Refining a minibinder against a Dickeya helix-turn-helix protein

A tryptophan projects from a helix of the target, a helix-turn-helix domain-containing protein from Dickeya. Arginines lie nearby, and two helices of an 87-residue minibinder meet the target around them. All structures and outcomes described here, whether gains, losses or ties, are computed estimates rather than measurements.

Target sequence: MKFHDDIVMDLKKWIASNLSEKIVIDVISERSGYSKWYVQRLFRKVTGITLATYVRQQRLSKASCELINTNHTIAYIALQNGFADQQTFHRVFARYYKQAPSKWRKNQSAGRG

Starting binder sequence: MSEIEELVKKLEEIMDDDEEDDEGFEKKLKLLSKLAKLIIESKDPVKAMKELKKANPKLFEAALVEIAMEYGEYELAKKLYKEVMKQ

The predicted pose of the binder on its target:
Amino acid sequence: MKFHDDIVMDLKKWIASNLSEKIVIDVISERSGYSKWYVQRLFRKVTGITLATYVRQQRLSKASCELINTNHTIAYIALQNGFADQQTFHRVFARYYKQAPSKWRKNQSAGRG
Amino acid sequence: MSEIEELVKKLEEIMDDDEEDDEGFEKKLKLLSKLAKLIIESKDPVKAMKELKKANPKLFEAALVEIAMEYGEYELAKKLYKEVMKQ
């Protein structure tokens, strides 16, 4: 059956294009025409992780790259990746990567050099 | 207060707050699955769904999803949607 896997593939593409949005699920639901719960339930069924966890991981992955590849402030990177503020970003990033964003930038830049 | 009304109040407290982790998602799924089961087993599922839609359209849609996906009752979910949406 094509539909469930294809729908989730489209959801991943739309998530990637909307990581800066404050509430990604609202945009996805409106764009797809599916209810928020259906989108979340289907995503979890097909992928094994929640949509919210996937969005957070994608935001953190993108932010981790921006920390080492740009000179943007941590506050700017947090907002560009859909976090409400730098403090929230710092806490979530440190929990996920086991390092503060500033230390991540310093350590990875040193490793590149 | 009915068991359905108690579930609706619980769900209204958590539907927007716990969407960002797996534990919160599972809590919602458990309660929505229970709500769907109570509707399926009620004497008048169409009436129960009409009352749910009036009280909370978001939970109405979520209940239809779980009737279909959790319980495999796809034809019942279609029927309930049609009956509730018909004027």

The tryptophan is target Trp37, and the binder surrounds it with helices 2 and 4. Each round mutates the baseline, the best binder so far, and compares the variant with it.

The first round combines E19S and F25D. Glu19, in a binder loop, only grazes target Ala52, while Phe25, in helix 2, lies against target Trp37, Gln40, Arg41, Arg44 and Thr50. The variant is predicted to bind far more weakly than the baseline. It cannot be placed reliably on the target. Aspartate might seem to suit the arginines, but it probably cannot replace the ring's broad nonpolar surface.

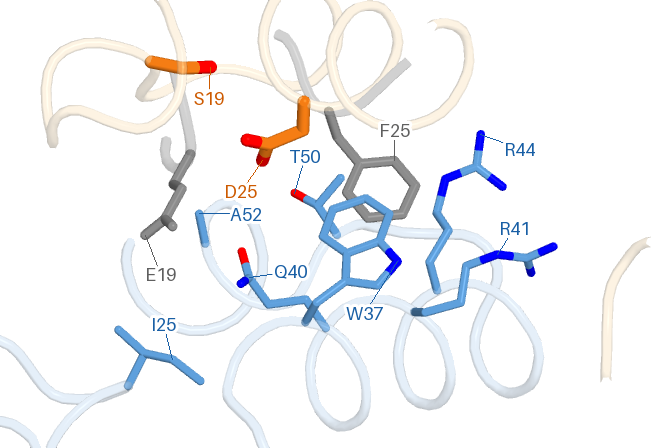
F25D and E19S overlaid on the baseline pose near target Trp37, Arg41, Arg44 and Ala52, with old side chains gray, new ones orange and target residues blue. Dashes in these pictures mark polar contacts in a single prediction; only those that persist from model to model count as bonds in the text.

Next, F25N alone replaces the same ring with a neutral amide. Once it is introduced, the predicted interaction weakens sharply. Again no dependable complex emerges, so losing the ring appears costly even without an added charge.

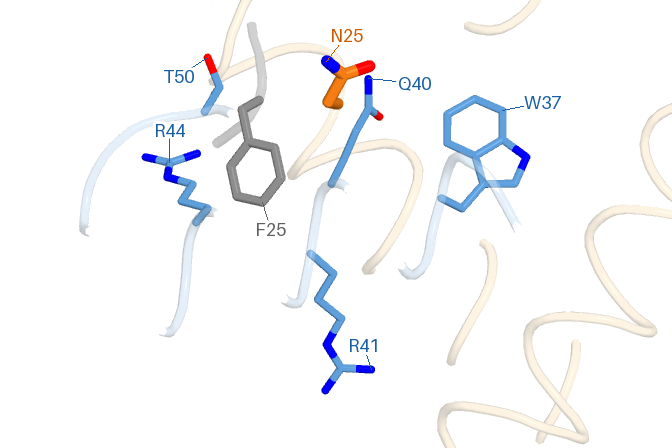
F25N beside target Trp37, Gln40, Arg41, Arg44 and Thr50.

E19Y and E20G change neighboring loop glutamates that both skim target Ala52. Given these mutations, the binder is expected to bind about as before. Tyr19 hydrogen-bonds to the backbone of target Ile23 and rests on Val24, Ile25 and Ala52, Gly20 remains marginal, and binder Asp22 gains a salt bridge to target Arg56. Glycine's flexibility may offset these gains, but the contacts do not explain the tie.

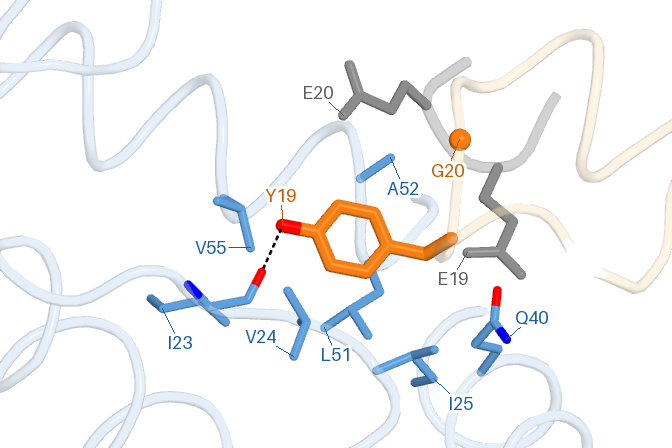
E19Y and E20G near target Ile23, Val24, Ile25 and Ala52.

E19D shortens the glutamate near target Ala52, and F25Y adds a hydroxyl to the ring beside target Trp37 and the arginines. For predicted binding, the pair is likely a wash. Asp19 stays peripheral, and Tyr25 keeps the ring's contacts except that with Arg41. A similarly sized aromatic seems tolerable, though the baseline stays unchanged.

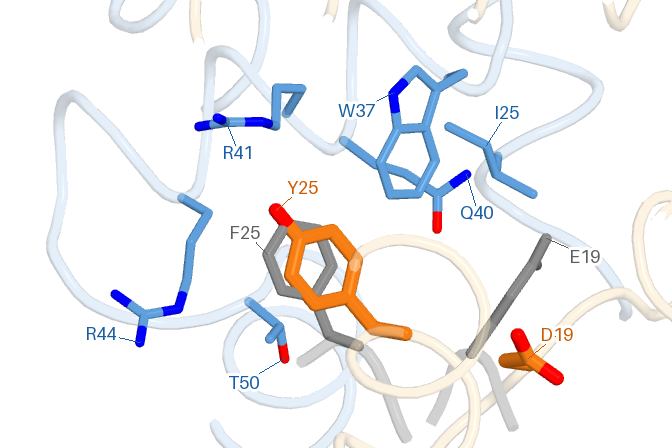
F25Y and E19D with target Ile25, Trp37, Arg41 and Arg44.

D18N neutralizes a loop aspartate that has no lasting contact with the target. Given this mutation, the model expects improved binding. Asn18 now touches target Ile23, and shedding the charge may ease the loop's approach to a stretch that includes target Asp26. D18N enters the baseline.

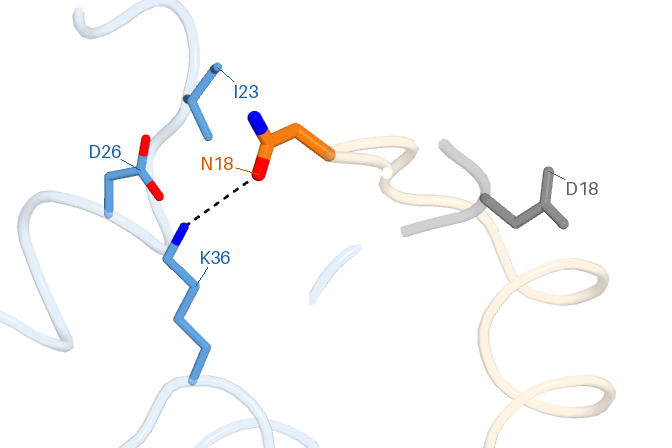
D18N near target Ile23, Asp26 and Lys36, with the old binder overlaid on the new pose.

V65E and M69D place acids in helix 4. Both original residues touch target Tyr38 and Arg41, with Val65 also reaching Trp37 and Met69 reaching Leu42. Relative to the baseline, the pair seems to strongly disfavor complex formation in the model. No credible binding arrangement is found, plausibly because burying carboxylates against this largely hydrophobic surface costs more than Arg41 can repay.

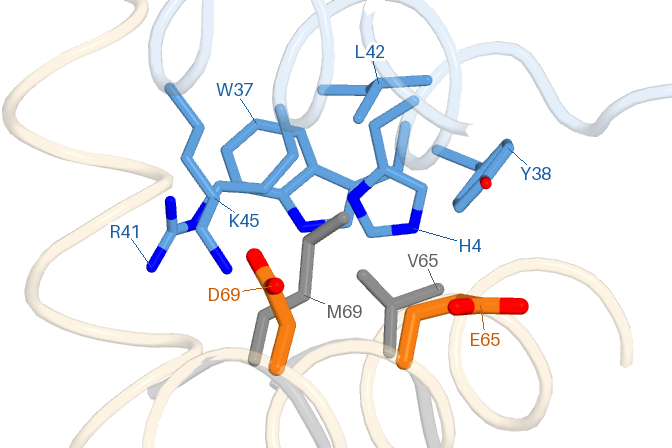
V65E and M69D overlaid on the baseline pose by target Trp37, Tyr38, Arg41 and Leu42.

The following round pairs N18L, at the loop contact with target Ile23, with L29A, which trims a helix 2 leucine lying against target Trp37 and Arg41. This variant is expected to bind much more weakly. Leu18 meets Ile25 instead, Ala29 retains only Trp37, and binder Glu66 loses its packing against that tryptophan. A gap in the central interface and the loss of the loop amide could both contribute.

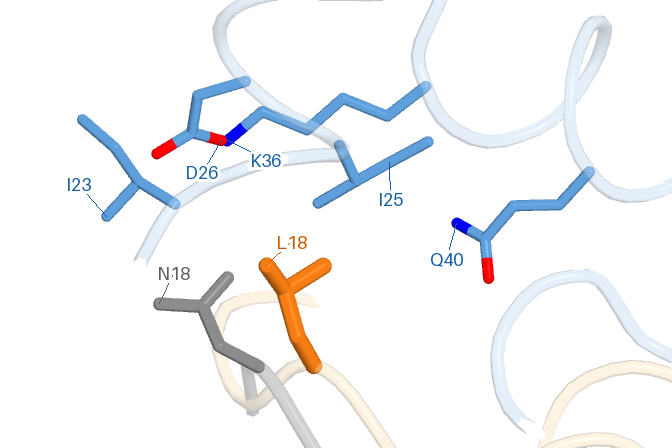
N18L near target Ile23, Ile25 and Asp26.

E20L alters the loop glutamate now resting on target Ala52, while A62S alters a helix 4 alanine against target Trp37. Once both are introduced, the modelled interaction strengthens. Ser62 keeps the tryptophan contact, Leu20 only brushes target Gln40 and Ala52, and binder Asp22 loses its packing on target Thr50. These contacts do not account for the gain, although leucine may suit the nonpolar surroundings better than an acid. Both mutations are carried forward.

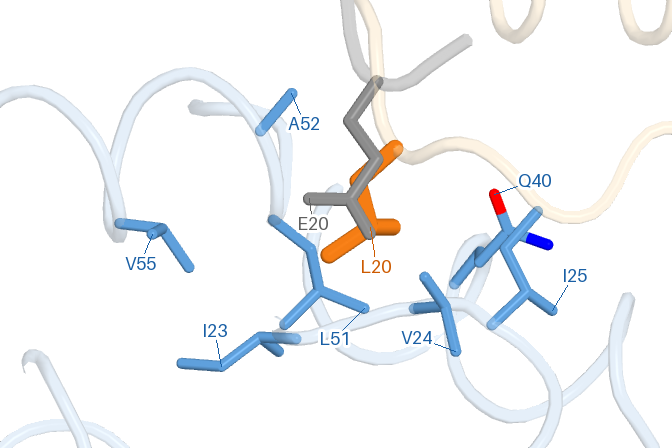
E20L among target Ile23, Val24, Ile25, Gln40 and Ala52.

D21S changes a loop residue barely in reach of target Ala52. With it comes M69F, at the methionine that now covers target Tyr38, Arg41, Leu42 and Lys45. If given both, the binder is predicted to bind better. Each new residue keeps its predecessor's partners. A rigid ring may fill the helix 4 site more fully, but removing the loop charge could also help. The pair joins the baseline.

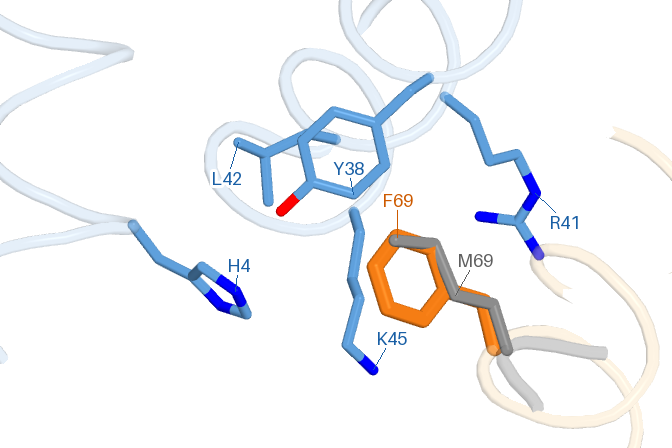
M69F against target Tyr38, Arg41, Leu42 and Lys45.

F25W enlarges the ring lying among target Trp37, Gln40, Arg41, Arg44 and Thr50. It is a major setback for predicted binding. Trp25 touches the same residues, but the salt bridge from binder Glu26 to target Arg44 disappears. The indole may be too bulky, suggesting that size matters here as well as aromatic character.

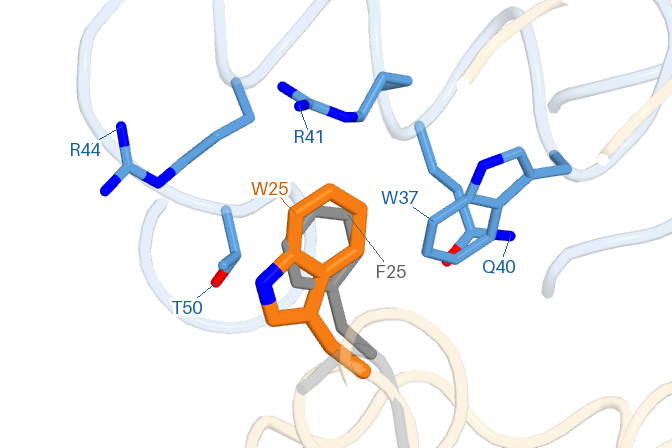
F25W among target Trp37, Gln40, Arg41, Arg44 and Thr50.

N18Y and D22Y replace two polar residues. In the current baseline, Asn18 touches target Val24 and hydrogen-bonds to the backbone of Ile25 and to both backbone and side chain of Asp26. Binder Asp22, in helix 2, hydrogen-bonds to target Thr50 and Thr53 and pairs with Arg56. Given both tyrosines, the model expects greatly diminished binding. The variant has no trustworthy pose, perhaps because large rings cannot reproduce these short polar links.

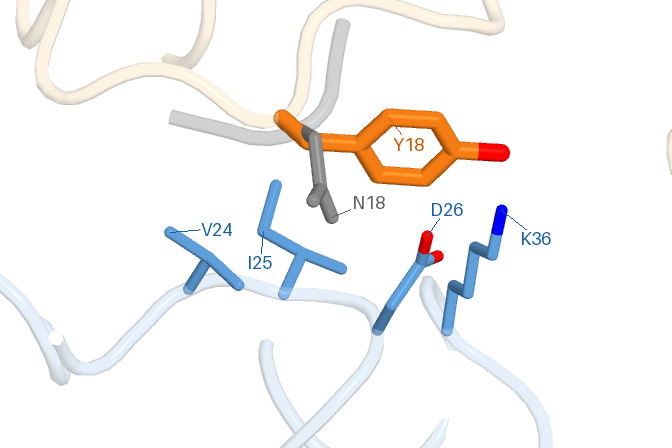
N18Y overlaid on the baseline pose by target Val24, Ile25 and Asp26.

N18P changes the same hydrogen-bonding asparagine, and E66K reverses a helix 4 charge. Glu66 lies against target Trp37 and Arg41, hydrogen-bonding to the first and forming a salt bridge with the second. The pair is predicted to heavily disfavor complex formation. The model cannot settle on a placement. Proline lacks a backbone NH and lysine would face a like charge, so either could be responsible.

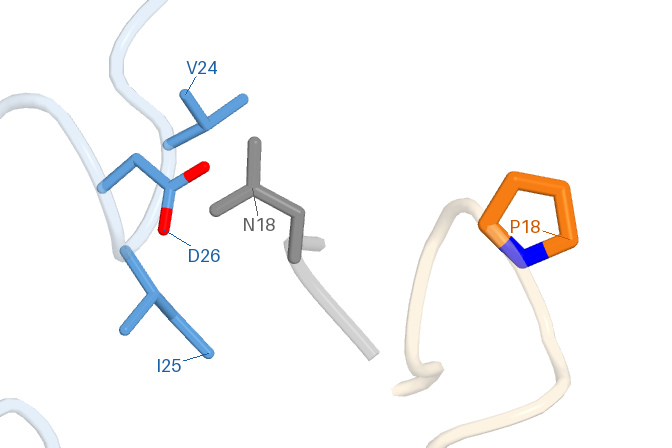
N18P overlaid on the baseline pose by target Val24, Ile25 and Asp26.

L20E restores the loop glutamate, and K28M replaces a helix 2 lysine touching target Trp37. By this stage, Leu20 nestles among target Ile23, Val24, Ile25, Leu51 and Ala52. The variant is predicted to show far weaker binding. Its position on the target is uncertain. A charge in that hydrophobic patch is a plausible cause, though the effect of K28M cannot be separated.

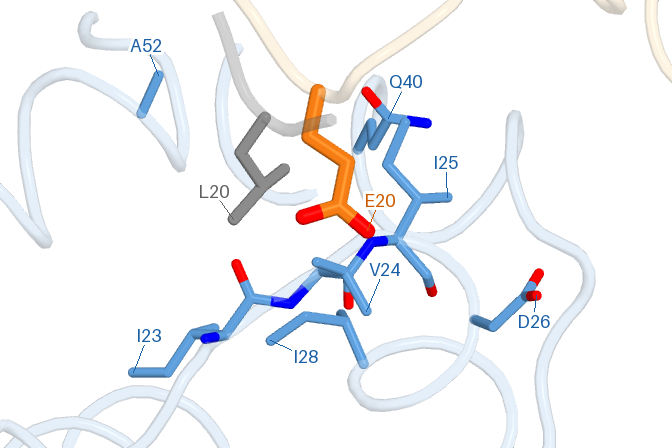
L20E overlaid on the baseline pose near target Ile23, Val24, Ile25 and Ala52.

N18Q lengthens the amide that engages target Val24, Ile25 and Asp26, while E26R reverses the binder charge paired with target Arg44. Once they are introduced, the predicted interaction weakens. Gln18 keeps backbone hydrogen bonds but loses Val24 and the bond to the Asp26 side chain. Arg26 finds no steady partner, and binder Phe69 loses target Leu42. Both a poorer loop fit and the missing salt bridge may count.

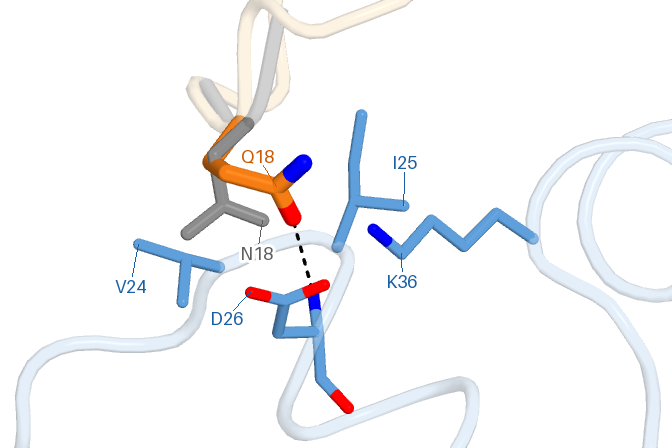
N18Q beside target Val24, Ile25 and Asp26.

E70N removes a helix 4 charge that forms a salt bridge with target Arg41. With this mutation, the binder is expected to bind much as before. Asn70 scarcely reaches the arginine, so the bridge appears dispensable, perhaps because binder Glu66 also pairs with Arg41. The baseline keeps Glu70.

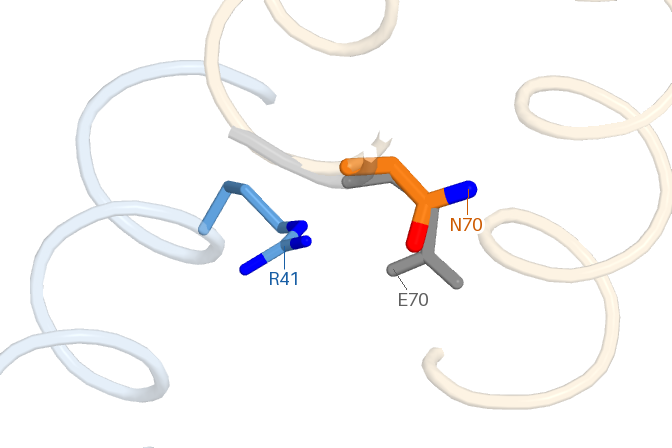
E70N beside target Arg41.

N18Q returns, now with S62F, which enlarges the serine against target Trp37. The combination is a setback for modelled binding. Gln18 hydrogen-bonds to target Ile25 and Asp26 but again loses Val24, while Phe62 gains no new partner. Both glutamine variants fall short, hinting that asparagine's length fits better, though neither isolates it.

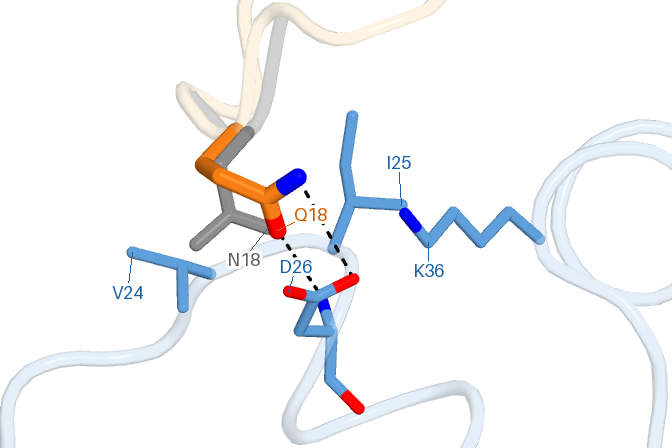
N18Q near target Val24, Ile25, Asp26 and Lys36.

L20E and S62E put acids at the leucine in the target's hydrophobic patch and the serine beside target Trp37. Given this pair, the model expects severely diminished binding. Glu62 still touches the tryptophan, but Glu20 only skirts target Lys22 and Ala52, and binder Asn18 loses its links to target Val24 and Ile25. Leu20 may therefore help hold the loop in place, although Glu62 could share the blame.

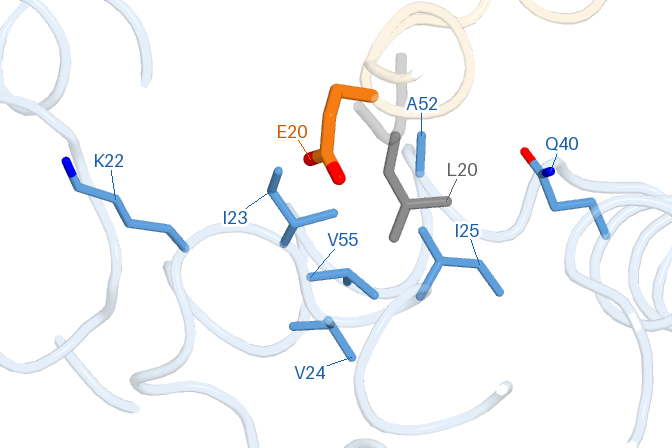
L20E near target Lys22, Ile23, Val24, Ile25 and Ala52.

The best design carries D18N, E20L, D21S, A62S and M69F. It is predicted to bind far better than the starting binder, with a confidently modelled interface.

Final binder sequence: MSEIEELVKKLEEIMDDNELSDEGFEKKLKLLSKLAKLIIESKDPVKAMKELKKANPKLFESALVEIAFEYGEYELAKKLYKEVMKQ

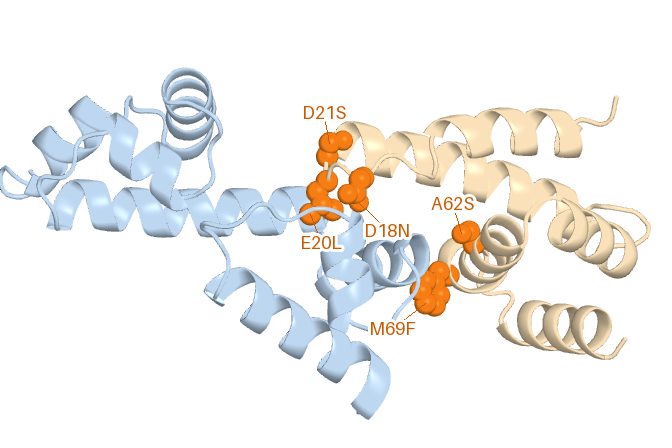
The final complex, with the target pale blue, the binder pale orange and side chains that differ from the start shown as orange spheres.

The predictions favor a binder that encloses target Trp37 and its neighbors with well-fitted, mostly nonpolar side chains. Binder position 25 needs a ring of phenylalanine's size, with tyrosine apparently tolerated and tryptophan or small polar residues disfavored. Leu29, Val65 and Phe69 extend this surface, and a small residue suits position 62. In the loop, the favored combination is Asn18 bonding to target Ile25 and Asp26, with Leu20 in the adjacent hydrophobic patch.

Binder acids are best kept where they meet target arginines: Asp22 with Arg56, Glu26 with Arg44 and Glu66 with Arg41, while Glu70 appears optional. Much of this evidence comes from paired mutations, but the predictions consistently argue against reversing charges opposite the arginines, burying acids on nonpolar surfaces, or disturbing the loop's short hydrogen bonds.